# Designing a minibinder against chorismate mutase

The target is a bacterial chorismate mutase.

Target sequence: MLNLDDVRKSIDEIDSNLIQLLAKRYSICREVAHYKKTNGIPMMQPNRVEEVKGRCARMAEEQSLSGDFARQLYTLIINEACRIEDVIIDGE

Starting binder sequence: MSERLERIRALVRRKAERMRAAGEVSLFGLLEFAEYELAKYGRTPEEAEVIKDVLREFLDGFSAEEIAEFEDFFDNYDPSAPPQQLAAQ

The two are predicted to dock like this:
Amino acid sequence: MLNLDDVRKSIDEIDSNLIQLLAKRYSICREVAHYKKTNGIPMMQPNRVEEVKGRCARMAEEQSLSGDFARQLYTLIINEACRIEDVIIDGE
Amino acid sequence: MSERLERIRALVRRKAERMRAAGEVSLFGLLEFAEYELAKYGRTPEEAEVIKDVLREFLDGFSAEEIAEFEDFFDNYDPSAPPQQLAAQ
Repeated sequence: MLNLDDVRKSIDEIDSNLIQLLAKRYSICREVAHYKKTNGIPMMQPNRVEEVKGRCARMAEEQSLSGDFARQLYTLIINEACRIEDVIIDGE
Repeated sequence: MSERLERIRALVRRKAERMRAAGEVSLFGLLEFAEYELAKYGRTPEEAEVIKDVLREFLDGFSAEEIAEFEDFFDNYDPSAPPQQLAAQ
């Protein structure tokens, strides 16, 4: 028998893990931004941005999730990464 | 307001010049950058126009069709609307 309280606890744990993974992703973005700043590499690398969005959309489809949803999700994730890198590279 | 527009102009130009030096300025790349900058700074028509004016400086060597796509992107941009993904496909 399905227990809604048990399901909610499982979802809450998953949400905690999602946030922790995002935080780790952005920690790596900060390291990358320091490298970009030192080496004169631009924050915006459009081909890489598109590569990540496309790959994540395909991975989502392999898991029976919407590729369009994944592309939208990663647009938000990457825009925040760009904002973080902007702060480090250009003080924005 | 004039001080803010000049700050936006200088920052966008500096970032776009870094992109050009790295070989990242194609029509696709420039419009991806424009979409990001508009979401960050282009909240008024004046701010969007400054961004457009700066990025026009980076169209050297683009075809007439590519320049028309650049202009069309900005002609269809509404700073009061939610950000929209550029039609990359």

All structures and binding outcomes here are computed predictions, untested by experiment.

## Round 1

E24Q+Y36V greatly reduces predicted binding. Binder Tyr36, on helix 2, lies against target Met43, Met44 and Cys82 and hydrogen-bonds to Asp86 and the backbone of Cys82 and Arg83. Valine lacks its reach and hydroxyl, which may explain why no reliable complex emerges, though binder Glu24, beside target Pro46, changes too.

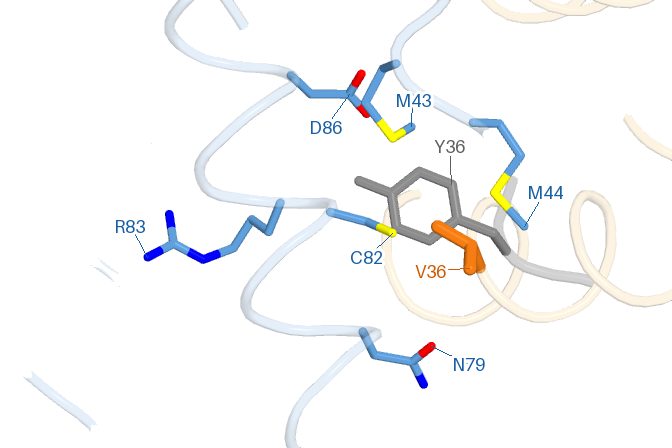
Y36V near target Met43, Met44, Cys82 and Asp86, with the old side chain gray, the new one orange and target residues blue. Dashes in these pictures mark polar contacts in a single prediction; the discussion ignores those that don't recur across predictions.

## Round 2

With R18E+Y36R, predicted binding falls far below that of the starting design. Binder Arg18 forms a salt bridge with target Asp90, which glutamate would likely repel, while a flexible, charged arginine replaces the binder's well-packed Tyr36 ring. The variant's placement is uncertain.

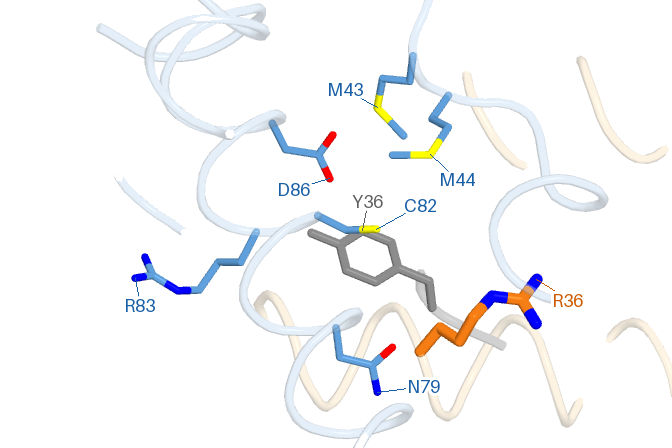
Y36R among target Met43, Met44, Cys82 and Asp86.

## Round 3

L5E+K40R improves predicted binding, and both changes carry forward. Binder position 5 makes no lasting target contact either way. In the binder's loop, Arg40 keeps lysine's salt bridge to target Asp86 and hydrogen bond to the Glu92 backbone, and adds packing against Arg83 and Glu92. Its broad guanidinium group is the likelier source of the gain. Binder Tyr36 also gains packing against target Arg83, while binder Arg18 leaves target Pro42.

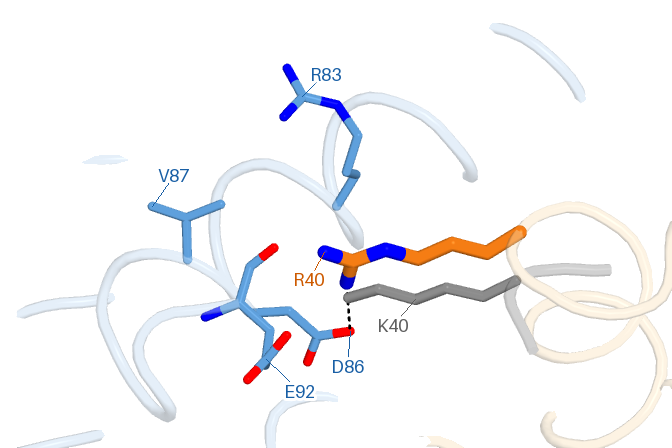
K40R beside target Arg83, Asp86 and Glu92.

## Round 4

R14M+R18N sharply reduces predicted binding relative to the best design so far. Both arginines, on binder helix 1, pair with target Asp90. Neutral replacements cannot keep those salt bridges, a plausible reason that no dependable binding mode is found.

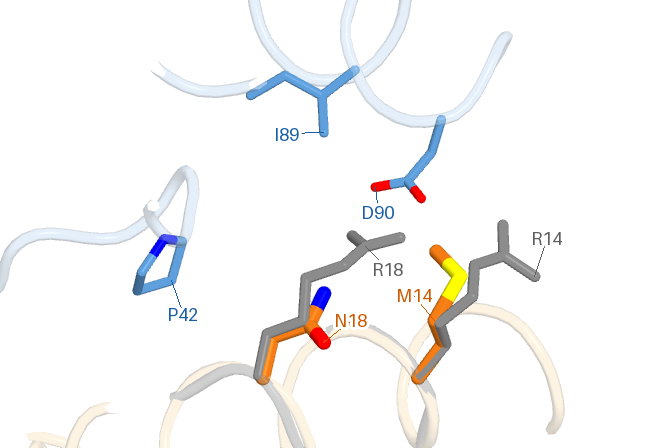
R14M+R18N laid onto the earlier pose, near target Pro42, Ile89 and Asp90.

## Round 5

Predicted binding drops steeply with E24F+F33E, and the binder's position becomes unclear. Binder Glu24 originally touches target Pro46, and binder Phe33 rests on target Met44. Putting a carboxylate against that nonpolar methionine is probably costly, but the two changes cannot be separated.

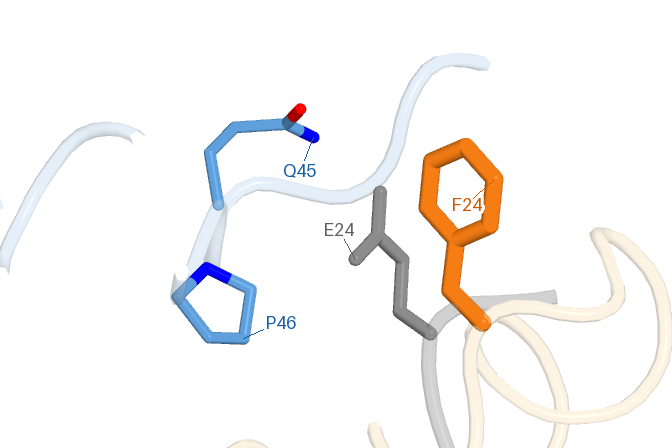
E24F superimposed on the earlier pose, by target Gln45 and Pro46.

## Round 6

E24W+Y36F leaves predicted binding much reduced, with no trustworthy complex. Phenylalanine preserves the ring of binder Tyr36 but lacks the hydroxyl for hydrogen bonding around target Asp86. That suggests the hydroxyl matters, although a bulky tryptophan beside target Pro46 could also be responsible.

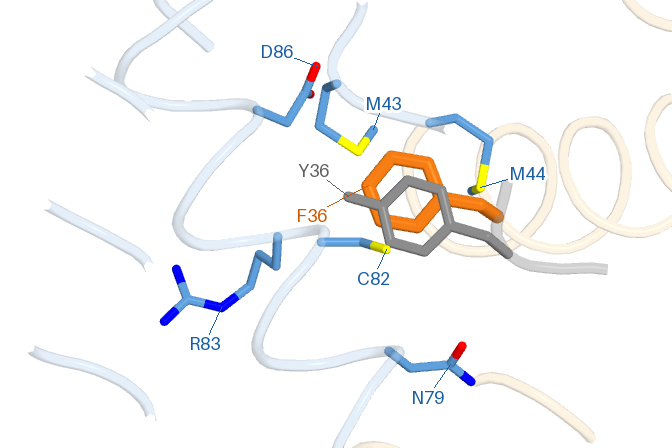
Y36F with target Met44, Cys82, Arg83 and Asp86.

## Round 7

K15Y+E35Q brings a large reduction in predicted binding. Binder Lys15 pairs with target Asp86, whereas binder Glu35 only grazes target Thr75. The new contacts cannot be read reliably, but losing the positive charge seems the likelier cause.

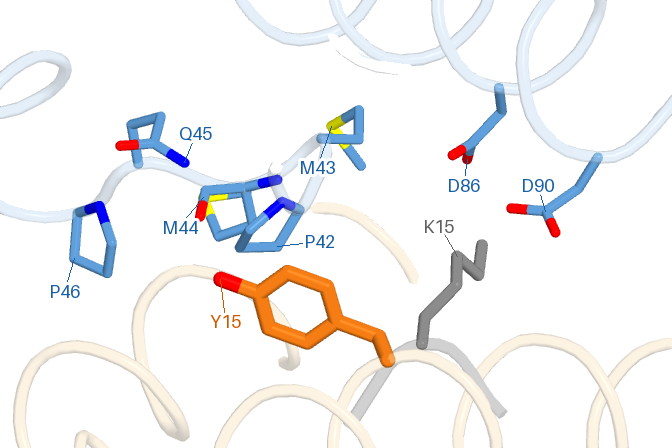
K15Y placed on the earlier pose, near target Met43, Asp86 and Asp90.

## Round 8

After A22L+Y41F, predicted binding is far lower and the docking is uncertain. The binder's small Ala22 fits against target Pro42, where leucine may be crowded. Binder Tyr41, in marginal contact with target Glu92, loses its hydroxyl at the same time.

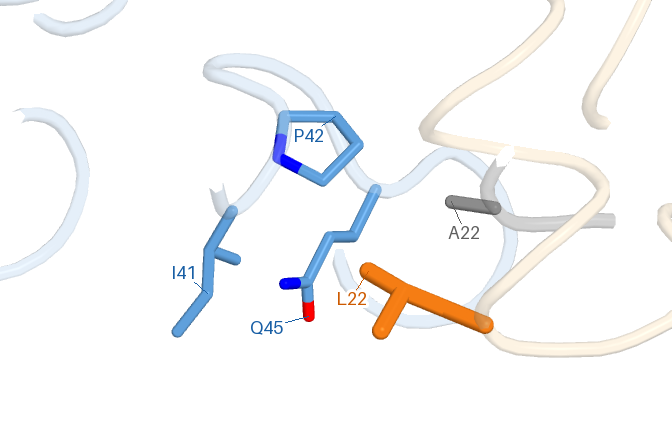
A22L next to target Ile41, Pro42 and Gln45.

## Round 9

R14K+E37D reduces predicted binding. Binder Lys14 keeps the salt bridge to target Asp90, and the shorter Asp37 withdraws from the like-charged target Asp86, so neither looks harmful locally. The cost may lie elsewhere: despite extra packing along helix 1, binder Glu32 loses its salt bridge to target Lys53, and binder Tyr36 its contact with target Asn79.

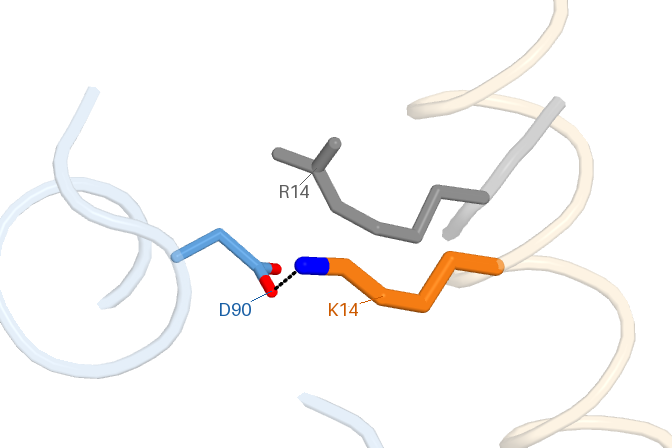
R14K facing target Asp90.

## Round 10

K15H+Y36K cuts predicted binding severely, leaving no credible bound arrangement. Binder Lys15 and Tyr36 both engage target Asp86. A mostly neutral histidine is a poor salt-bridge partner, and lysine probably cannot reproduce the ring's fit against target Met43 and Met44.

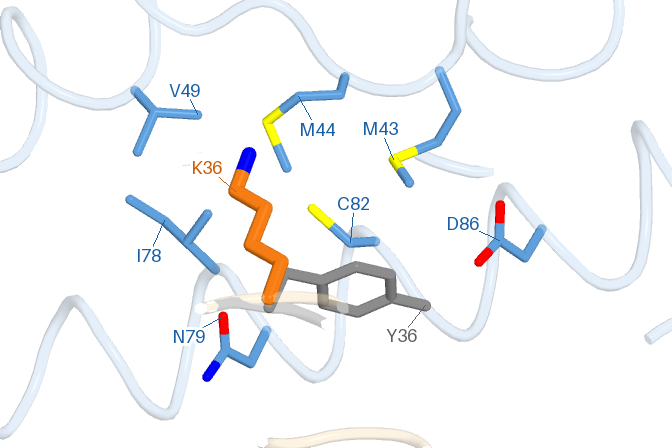
Y36K overlaid on the earlier pose, among target Met43, Met44, Cys82 and Asp86.

## Round 11

Predicted binding is greatly reduced by K15N+P83Q, and the binder cannot be placed with confidence. Asparagine lacks the length and charge that binder Lys15 offers target Asp86. Binder Pro83 only brushes target Gln72 and Leu76, though replacing it could loosen its loop.

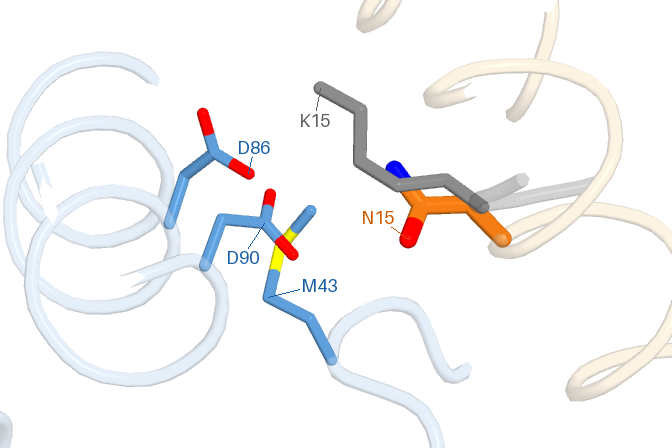
K15N near target Met43, Asp86 and Asp90.

## Round 12

F33Y+R40W strongly reduces predicted binding. Tryptophan cannot keep binder Arg40's salt bridge to target Asp86, and tyrosine adds a polar group where binder Phe33 meets target Met44. Either could account for the poorly defined complex.

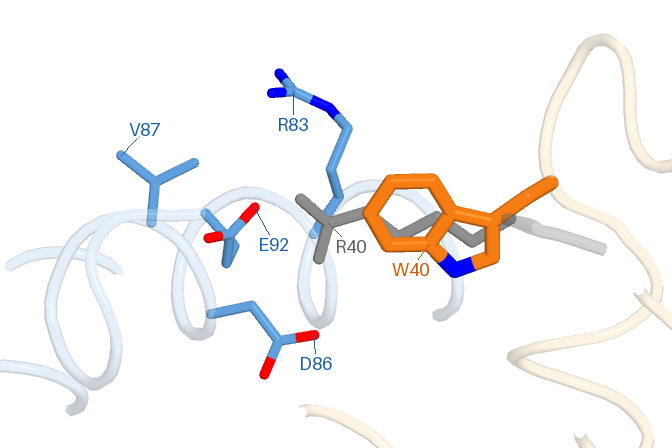
R40W laid over the earlier pose, beside target Arg83, Asp86 and Glu92.

## Round 13

E24Y+A39G greatly improves predicted binding, and both changes join the best design so far. Where binder Glu24 touches only target Pro46, Tyr24 spreads across Pro42, Gln45 and Pro46 and hydrogen-bonds to Gln45. Aromatic rings sit well on prolines, so this likely drives the gain, although A39G, which removes a faint contact with target Asn79, is not tested separately. Binder Arg18 also regains target Pro42 and binder Gln85 reaches target Arg71, while binder Arg40 gives up its packing on target Arg83 and its bond to the Glu92 backbone.

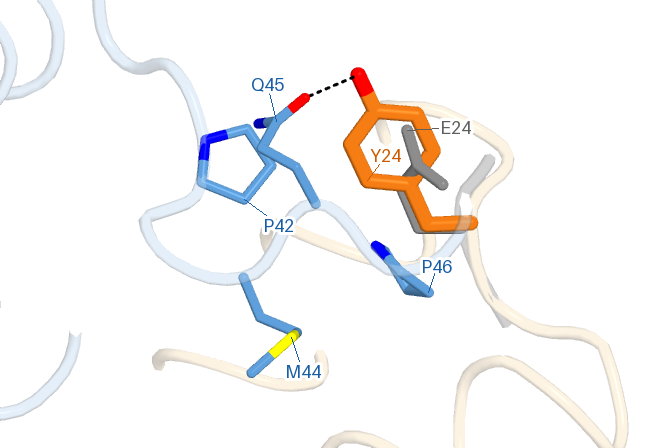
E24Y with target Pro42, Gln45 and Pro46.

## Round 14

With E32W+Q85G, predicted binding is heavily reduced and no convincing pose remains. Tryptophan cannot make binder Glu32's salt bridge to target Lys53, and glycine removes the binder side chain resting on target Arg71. Both losses may contribute.

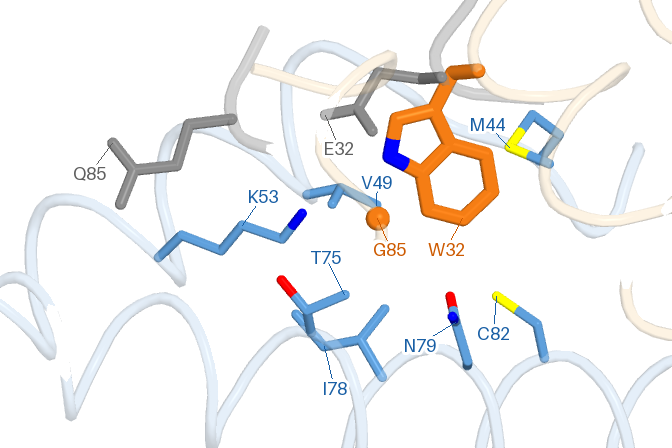
E32W+Q85G with target Met44, Val49, Lys53 and Thr75.

## Round 15

E3A+E32I reduces predicted binding by a wide margin. Binder position 3 stays off the interface. Binder Ile32 keeps target Pro46, adds Met44 and Val49 and removes a like charge near Glu50, but forfeits the Lys53 salt bridge. Binder Lys15 and Arg40 also lose their bridges to target Glu92, although Arg40 recovers its earlier packing and backbone bond. Added nonpolar contact apparently cannot repay these lost charge pairs.

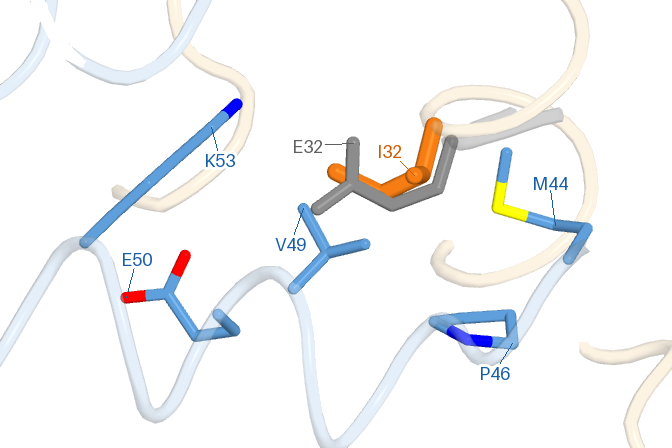
E32I among target Met44, Pro46, Val49, Glu50 and Lys53.

## Round 16

R40N+A88L lowers predicted binding. Binder Asn40 touches target Arg83 but lacks arginine's salt bridges to Asp86 and Glu92, and binder Leu11 and Lys15 lose their hold on target Glu92 too. This seems to outweigh the firmer contact that binder Leu88 makes with target Glu50.

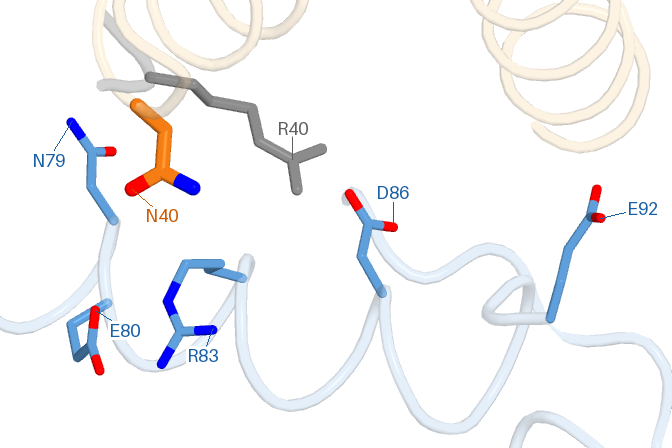
R40N near target Arg83, Asp86 and Glu92.

## Round 17

Predicted binding is essentially unchanged by R7E+L86F, and neither change is kept. The binder loses Arg7's hydrogen bond to the backbone of target Gly91, while its Phe86, like the leucine, only skims target Glu50. Binder Gln85 trades target Arg71 for a hydrogen bond to target Thr75, and binder Glu35 gains one to target Asn79, perhaps offsetting the loss.

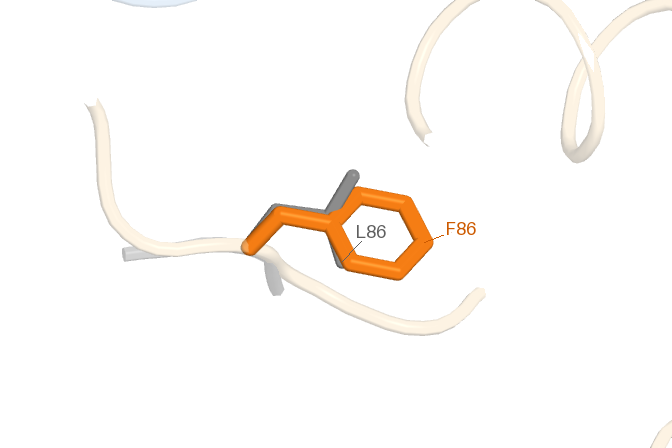
L86F, with no target residue close enough to draw.

## Round 18

L11W+G29T produces a steep reduction in predicted binding, without a well-defined complex. Binder Leu11 lies against target Glu92, and binder Gly29 lightly meets target Pro46. Both replacements are larger and may crowd the interface or the binder's own fold, but the contacts do not settle the cause.

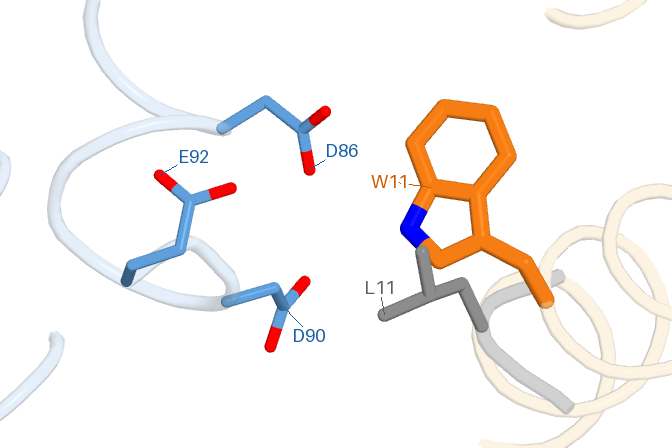
L11W beside target Asp86, Asp90 and Glu92.

## The resulting design

The best design overall comes from round 13. It carries L5E+E24Y+A39G+K40R, and its predicted binding is greatly improved over the start.

Final binder sequence: MSEREERIRALVRRKAERMRAAGYVSLFGLLEFAEYELGRYGRTPEEAEVIKDVLREFLDGFSAEEIAEFEDFFDNYDPSAPPQQLAAQ

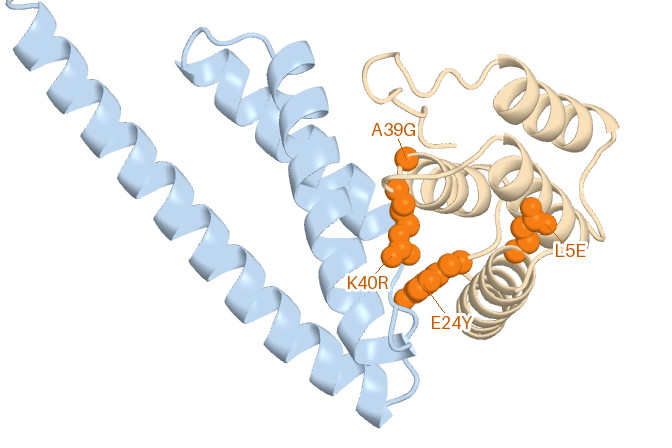
The whole final complex, with the target pale blue, the binder pale orange and side chains that differ from the start as orange spheres.

## What this target wants from a binder

The predictions favor long, positive side chains facing the target's acidic Asp86, Asp90 and Glu92. Binder Arg14 and Arg18 pair with target Asp90, while binder Lys15 and Arg40 serve the other two. Arginine appears preferable to lysine at binder position 40.

Against the target's largely nonpolar stretch from Pro42 to Pro46, they favor aromatic and hydrophobic binder residues: Met19, a small Ala22, Tyr24, Phe28, Phe33 and Tyr36. The tyrosines combine packing with hydrogen bonds, Tyr24 to target Gln45 and Tyr36 to the target helix bearing Asp86. Binder Glu32 supplies a partner for target Lys53.

The predictions argue against neutralizing or reversing those paired charges, replacing binder Tyr36, putting polar groups at binder position 33, or adding bulk at binder positions 11, 22 and 29. Because every variant pairs two changes, each of these single-position preferences remains an inference.